The target is a glutathione S-transferase from Pseudomonadota, or possibly one domain of it. The site lies on a mostly helical surface with a short loop beside it, and the binder is a 112-residue nanobody.

Target sequence: PPSLLSGRVGSEMCIRDRIPADPRAALRMRQLEALADGVMEAAQALVREKARPAAQQSEQELLRQREKVARGLDRLEACAADGTLRGDEVNLATISTACAIAYLNFRRVAPGWCATRPQLVKLVDALFQRASFARTEPPRT

Starting nanobody: EVQLVESGGGLVQAGGSLRLSCVASGIIVGKHALAWYRQPPGNERDWVATIPAILTDYADSVKGRFTVSRDNAKNTLYLQMNSLEPEDTATYYCWDYNTDIWGQGTLVTVSS

Predicted structure:
Amino acid sequence: PPSLLSGRVGSEMCIRDRIPADPRAALRMRQLEALADGVMEAAQALVREKARPAAQQSEQELLRQREKVARGLDRLEACAADGTLRGDEVNLATISTACAIAYLNFRRVAPGWCATRPQLVKLVDALFQRASFARTEPPRT
Amino acid sequence: EVQLVESGGGLVQAGGSLRLSCVASGIIVGKHALAWYRQPPGNERDWVATIPAILTDYADSVKGRFTVSRDNAKNTLYLQMNSLEPEDTATYYCWDYNTDIWGQGTLVTVSS
């Protein structure tokens, strides 16, 4: 489910309080949020197209959306690598990134995305660990 | 100081199995994202599998045959390799995303 981090956000941490006061930093954060949202939207479009009857599916549309996901992930990787997107921060950009990755993994969109994106792996793993994700640890008796 | 030490490599016939171990010190395996890589002779290192806290992922070429796991009590990462093929011949490394530290590698040779 894509809501794992929403439980943490819903625990009274106000995301507006994490928007930088500096206008250039706020713009960069919103640009990163939009990038992550774009990956999510492209992945959702893939899922919708794949759900259509096979005769109605467009290979051109599937390729286009797969390419958007790949390019968006590569850009997020670059941002993780240069430090503009950080796993030790909870903000609009990092939450959106984690949600997009959770969705990709849940829906099995872009399998093998980890192969070329080690900084993005490190970033989202850190975010998932911060929420004490009980969903990833099986219940103990 | 962070160290990763692989073991369990060796010579095995095609169709056989091996289990590789990566014993860590200086980190807590359960709190890090870790990966297995392999370097076939004369080639670049290839990603094999990643074990993050949430979801594990595998290269297509090993999916269904290889399984990563970890034992937090022993601070050890494992790679169970089944149905081995000659193409799996390589030096296998574990790697920690968080510290960017590699192990020394363990050689796996799969004979036809």

Numbering is sequential along each chain and follows no antibody scheme. Every structure and binding effect described here is computed, not measured. Each trial makes substitutions in the template, the best design so far.

## Trial 1: D57->P

The binder's D57, in CDR2, hydrogen-bonds to the backbone of target G112. After D57->P, the binder shows a large loss in predicted affinity and has no reliable pose. Proline's side chain cannot make that bond, and its ring may also strain the local backbone.

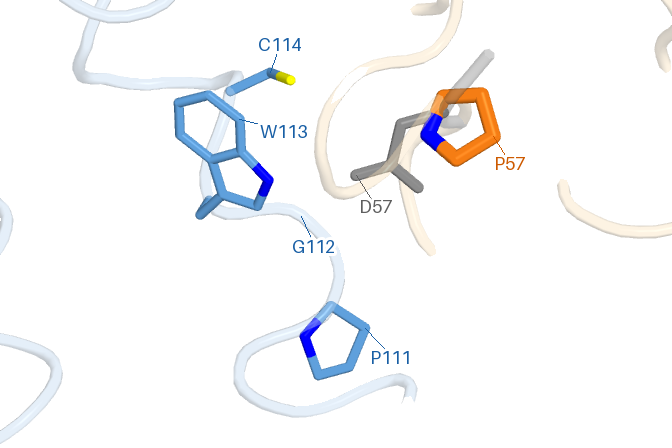
D57->P laid onto the template's pose, with the old side chain gray, the new one orange and target P111 to C114 blue. Only one of the repeated predictions is pictured each time, with dashes for its possible hydrogen bonds; the text counts only contacts that most of the models share.

## Trial 2: Y97->K/N98->T

In the binder's CDR3, Y97 rests on target P118 and V121, and N98 on target K122. Predicted affinity following these substitutions turns out far lower, with no trustworthy pose. Lysine probably covers a nonpolar patch less well than an aromatic ring, but threonine may share the blame.

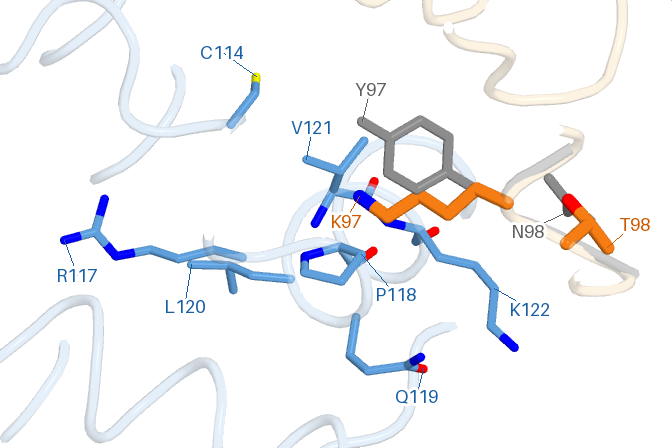
Y97->K/N98->T laid onto the template's pose, near target P118, V121 and K122.

## Trial 3: T50->Y/D57->E

The binder's T50, in CDR2, touches target C114, while its D57 bonds to the target loop. Carrying both substitutions, the binder is predicted to bind about like the template, which stays. The pose is different, however: Y50 lies against target P23, and E57 finds no lasting partner. The tie therefore does not show that either residue fits the original site.

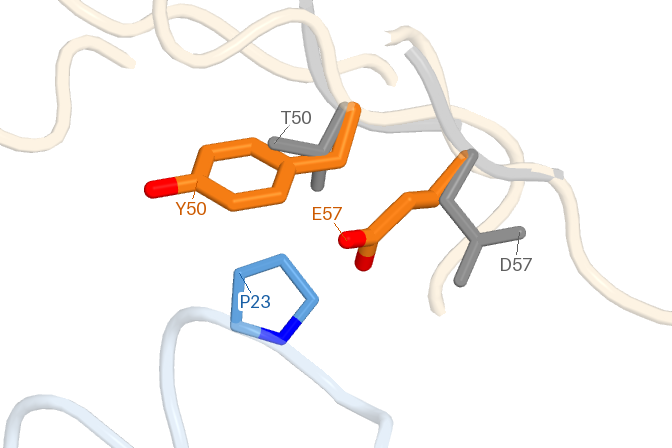
T50->Y/D57->E near target P23, with the old binder laid onto the new pose.

## Trial 4: N98->D

The binder's N98 lies against target K122. After N98->D, predicted affinity falls and the pose becomes uncertain. An acid beside a lysine looks like a ready salt bridge, but perhaps the geometry does not repay the cost of stripping water from the charge.

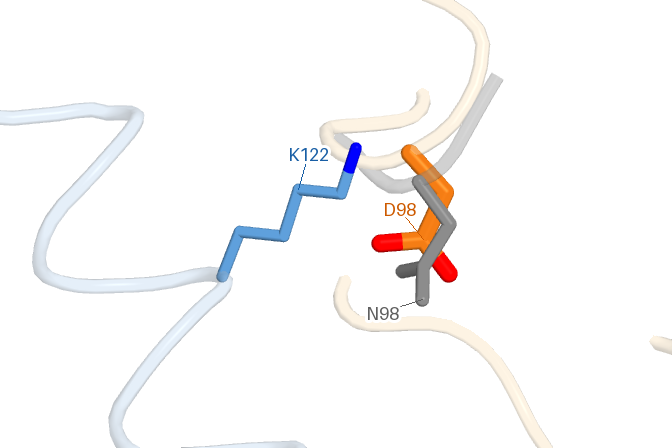
N98->D beside target K122.

## Trial 5: P52->Q/Y97->F

The binder's P52, in CDR2, sits on target D125, and its Y97 covers target P118 and V121. Computed affinity turns out far lower, and no dependable pose emerges. Either the polar glutamine or the loss of tyrosine's hydroxyl could be responsible.

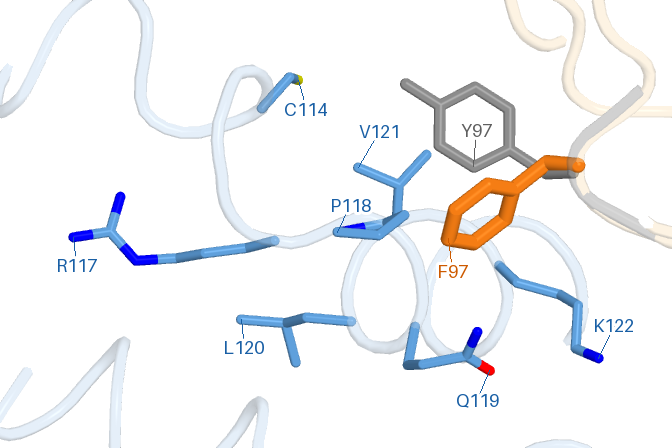
Y97->F laid onto the template's pose, near target P118, V121 and K122.

## Trial 6: I28->A/L34->M

The binder's I28 and L34, both in CDR1, have no regular contact with the target. Carrying this pair, the binder is predicted to bind better, and it becomes the template. Neither new residue settles against the target, and binder A53 loses its packing on target Q129. The contacts do not explain the gain, though a change in the nanobody's own packing might.

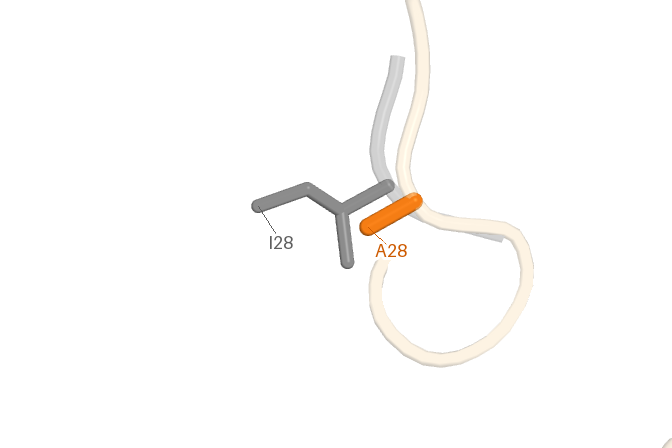
I28->A, with no target residue close enough to draw.

## Trial 7: A53->R

The binder's A53, in CDR2, hydrogen-bonds through its backbone to target D125. After A53->R, the binder shows a loss in predicted affinity. Arginine keeps that bond and adds packing on target Q129, so the contacts alone do not account for the drop. Confining a long, charged side chain may cost more than it earns.

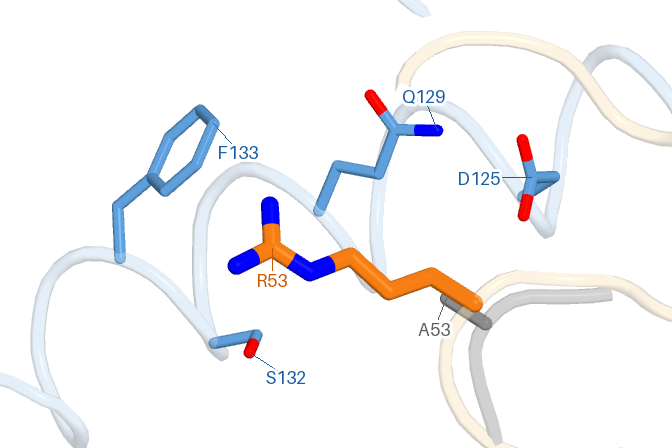
A53->R near target D125, Q129, S132 and F133.

## Trial 8: K31->N/T56->V

The binder's K31, in CDR1, makes a backbone hydrogen bond to target Q129, while its T56, in CDR2, has no stable target contact. Modelled affinity turns out lower, and the pose is unreliable. Either substitution might disturb the shape of its loop.

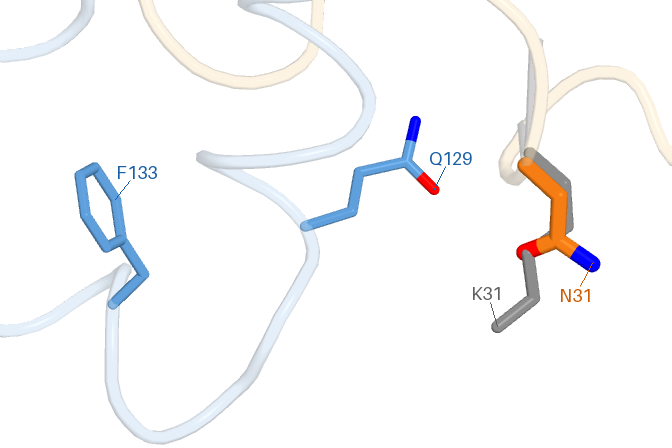
K31->N near target Q129 and F133.

## Trial 9: D57->N/Y97->I

The binder's D57 holds the backbone of target G112, and its Y97 covers target P118 and V121. Carrying these substitutions, the binder is predicted to bind far worse, with no convincing pose. Asparagine keeps aspartate's size but drops its charge, and isoleucine stays nonpolar but lacks a flat ring. Either difference could matter.

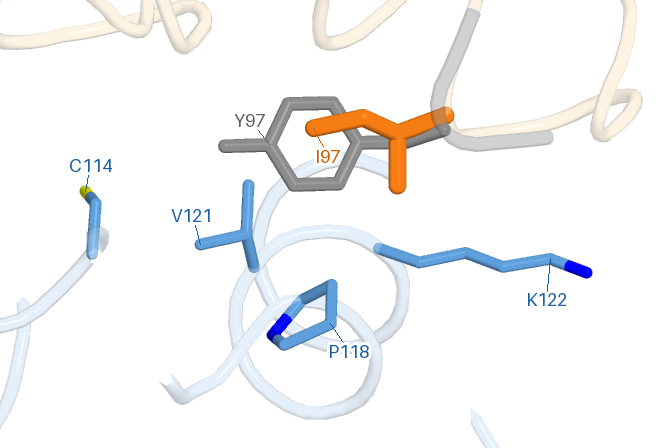
Y97->I near target C114, P118, V121 and K122.

## Trial 10: K31->S/A33->G

In the binder's CDR1, K31 bonds to target Q129 and A33 nestles against target D125. After this pair, predicted affinity drops steeply and the pose is in doubt. Glycine removes the packing methyl and may loosen the loop, although its effect cannot be separated from serine's.

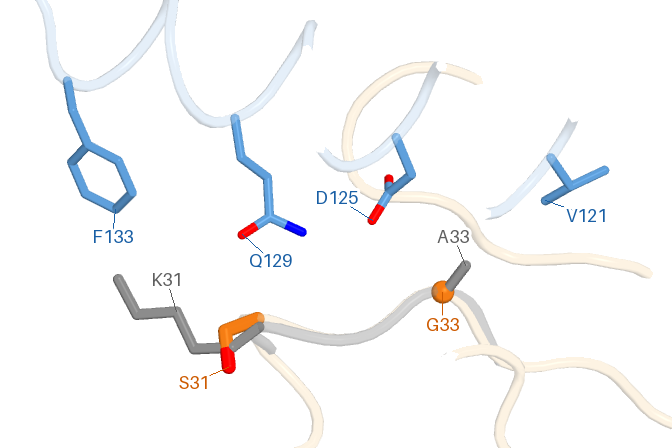
K31->S/A33->G laid onto the template's pose, near target V121, D125 and Q129.

## Trial 11: D57->M

The binder's D57 offers its carboxylate to the backbone of target G112. Predicted affinity following D57->M turns out far lower, without a credible pose. Methionine is flexible but a poor hydrogen-bond acceptor, so it probably leaves the target's backbone unsatisfied.

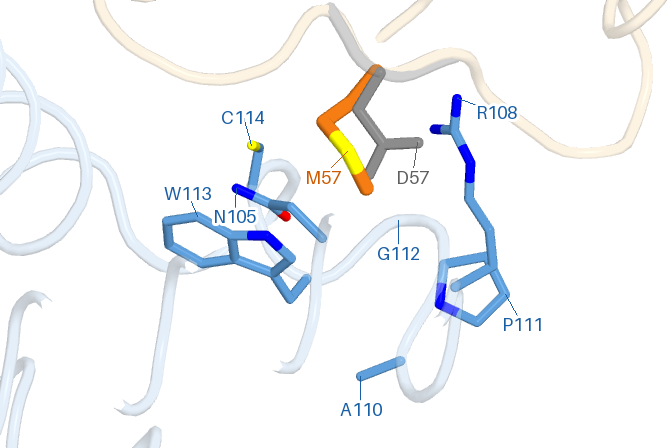
D57->M laid onto the template's pose, near target N105, R108 and A110 to C114.

## Trial 12: W95->M

The binder's W95, in CDR3, leans on target P118. Carrying W95->M, the binder is predicted to bind worse, and its placement is uncertain. Aromatic rings stack well on proline, and methionine likely offers too little flat surface, whether for the target or for supporting CDR3.

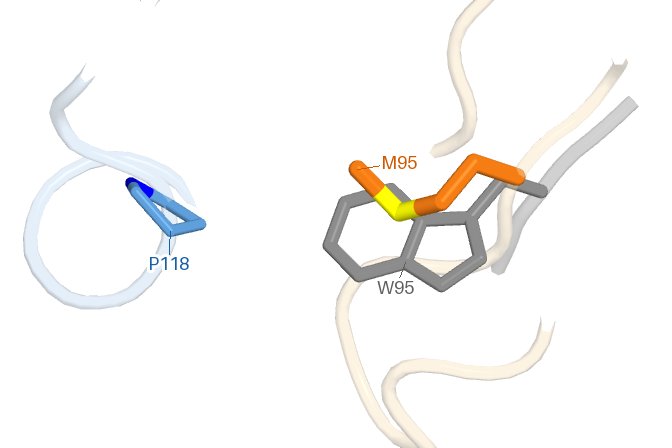
W95->M beside target P118.

## Trial 13: K31->T

The binder's K31 reaches target Q129 through its backbone. After K31->T, predicted affinity is roughly level with the template, which is retained. Threonine keeps the bond, though binder N98 loses touch with target K122. Lysine's charge thus seems dispensable, and the losses with asparagine and serine here may owe much to their accompanying substitutions.

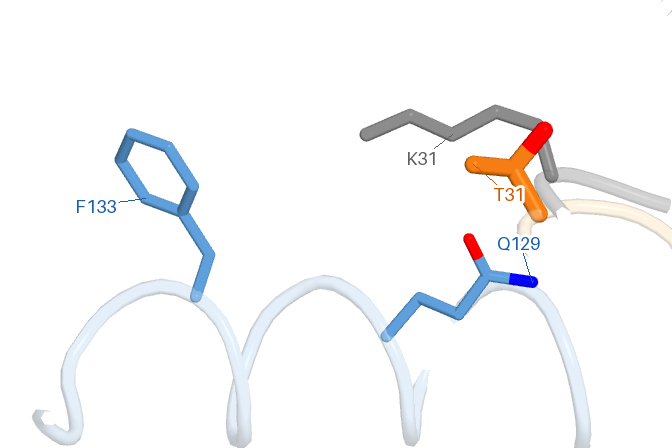
K31->T near target Q129 and F133.

## Trial 14: D57->F

The binder's D57 is a short, polar link to target G112. Computed affinity following D57->F turns out far lower, and no reliable pose is found. Phenylalanine adds bulk but no acceptor. As with proline and methionine, the missing hydrogen bond is a likely cause.

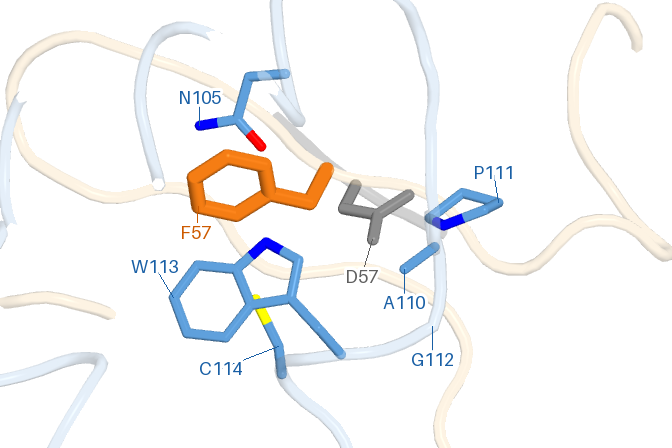
D57->F near target N105 and A110 to C114.

## Trial 15: T56->N/Y58->F

The binder's T56 and Y58 flank D57 in CDR2, and neither has a persistent target contact. Carrying T56->N/Y58->F, the binder is predicted to bind better and becomes the template. N56 stays clear of the target and F58 only grazes target G112, but binder D57 gains a hydrogen bond to the backbone of target W113. The pair may position the aspartate better, though neither can be credited alone.

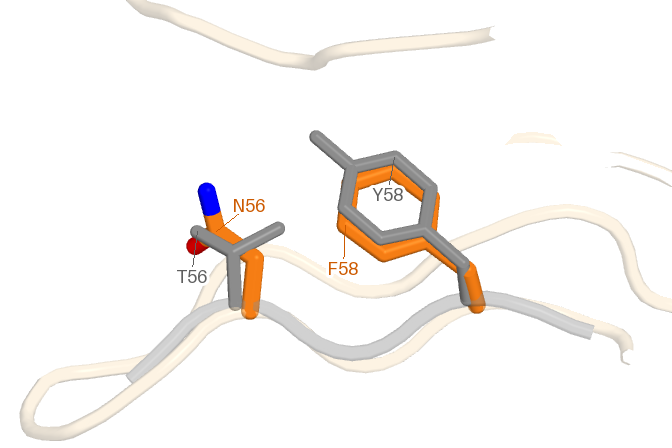
T56->N/Y58->F, with no target residue close enough to draw.

## Trial 16: P52->L

The binder's P52 packs only against target D125. After P52->L, the binder shows a large gain in predicted affinity, and this design becomes the template. Leucine spans target V121, D125 and F128. Binder G30 also gains a backbone hydrogen bond to target Q129, and binder L55 now meets target F128. Leucine probably fills a nonpolar space that proline cannot reach and that the glutamine of trial 5 would suit poorly.

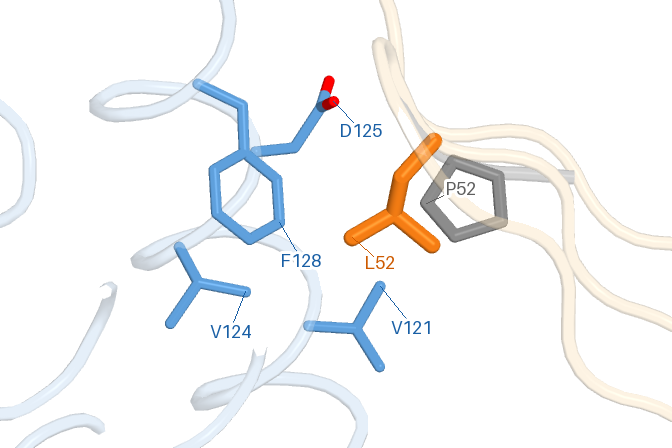
P52->L among target V121, V124, D125 and F128.

## Trial 17: T50->I/L55->Y

In the binder's CDR2, T50 touches target C114, and L55 lies on target N105 and F128. Predicted affinity following these substitutions turns out far lower. I50 reaches target V121 as well as C114, while Y55 keeps only target N105. Binder L52 loses target V121, binder D57 stops packing on target G112, and binder G30 loses its bond to target Q129. The larger side chains may crowd a close fit, with isoleucine competing for leucine's space.

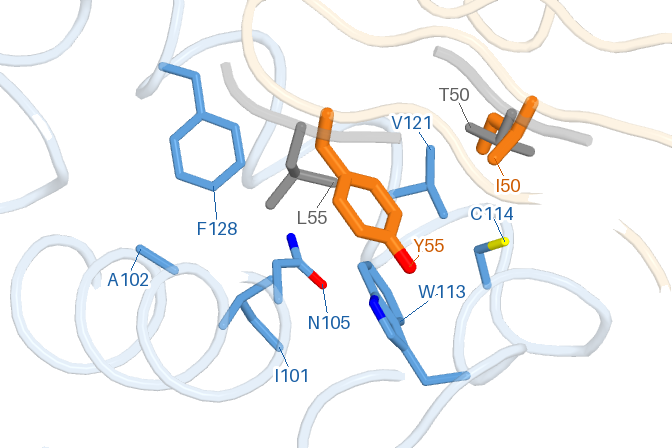
T50->I/L55->Y near target N105, C114, V121 and F128.

## The resulting design

The best design is that of trial 16, which carries I28->A/L34->M/P52->L/T56->N/Y58->F. It is predicted to bind far better than the starting nanobody, with a confidently modelled interface.

Final nanobody: EVQLVESGGGLVQAGGSLRLSCVASGIAVGKHAMAWYRQPPGNERDWVATILAILNDFADSVKGRFTVSRDNAKNTLYLQMNSLEPEDTATYYCWDYNTDIWGQGTLVTVSS

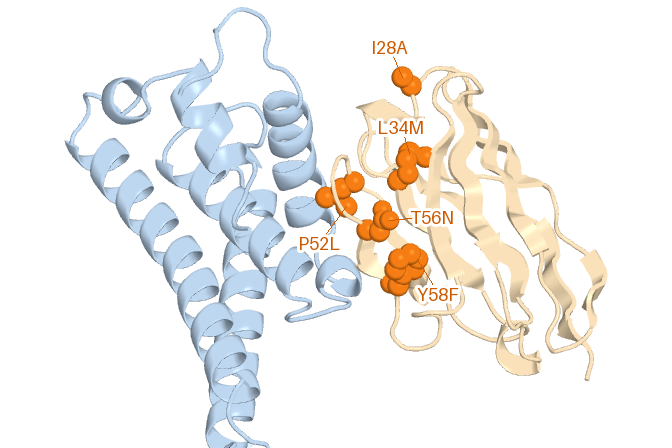
The whole final complex, with the target pale blue, the binder pale orange and side chains that differ from the start as orange spheres.

## What this target wants

The predictions favor an interface led by CDR2. Binder D57 hydrogen-bonds to the backbone of target G112, W113 and C114, with binder W47 and T50 packed alongside. No replacement for this aspartate yields a confident pose at the original site. On the target helix, V121 and F128 favor nonpolar partners: leucine at binder position 52 meets both, and binder A53, I54 and L55 also cover F128.

Target D125 takes backbone hydrogen bonds from binder A33 and A53, where small side chains appear to suit, and target Q129 bonds to the backbone of binder G30. In CDR3, the predictions favor keeping Y97 over target P118 and V121, although it is only ever replaced alongside another residue, and neutral N98 against target K122. Tryptophan is preferred to methionine at binder position 95, even though it is not among the final contacts.

The predictions argue against nonpolar residues at binder position 57, arginine at 53, aspartate at 98, and enlarging 50 and 55 together. They also favor keeping the pairs at binder positions 28 and 34 and at 56 and 58, which help while scarcely meeting the target.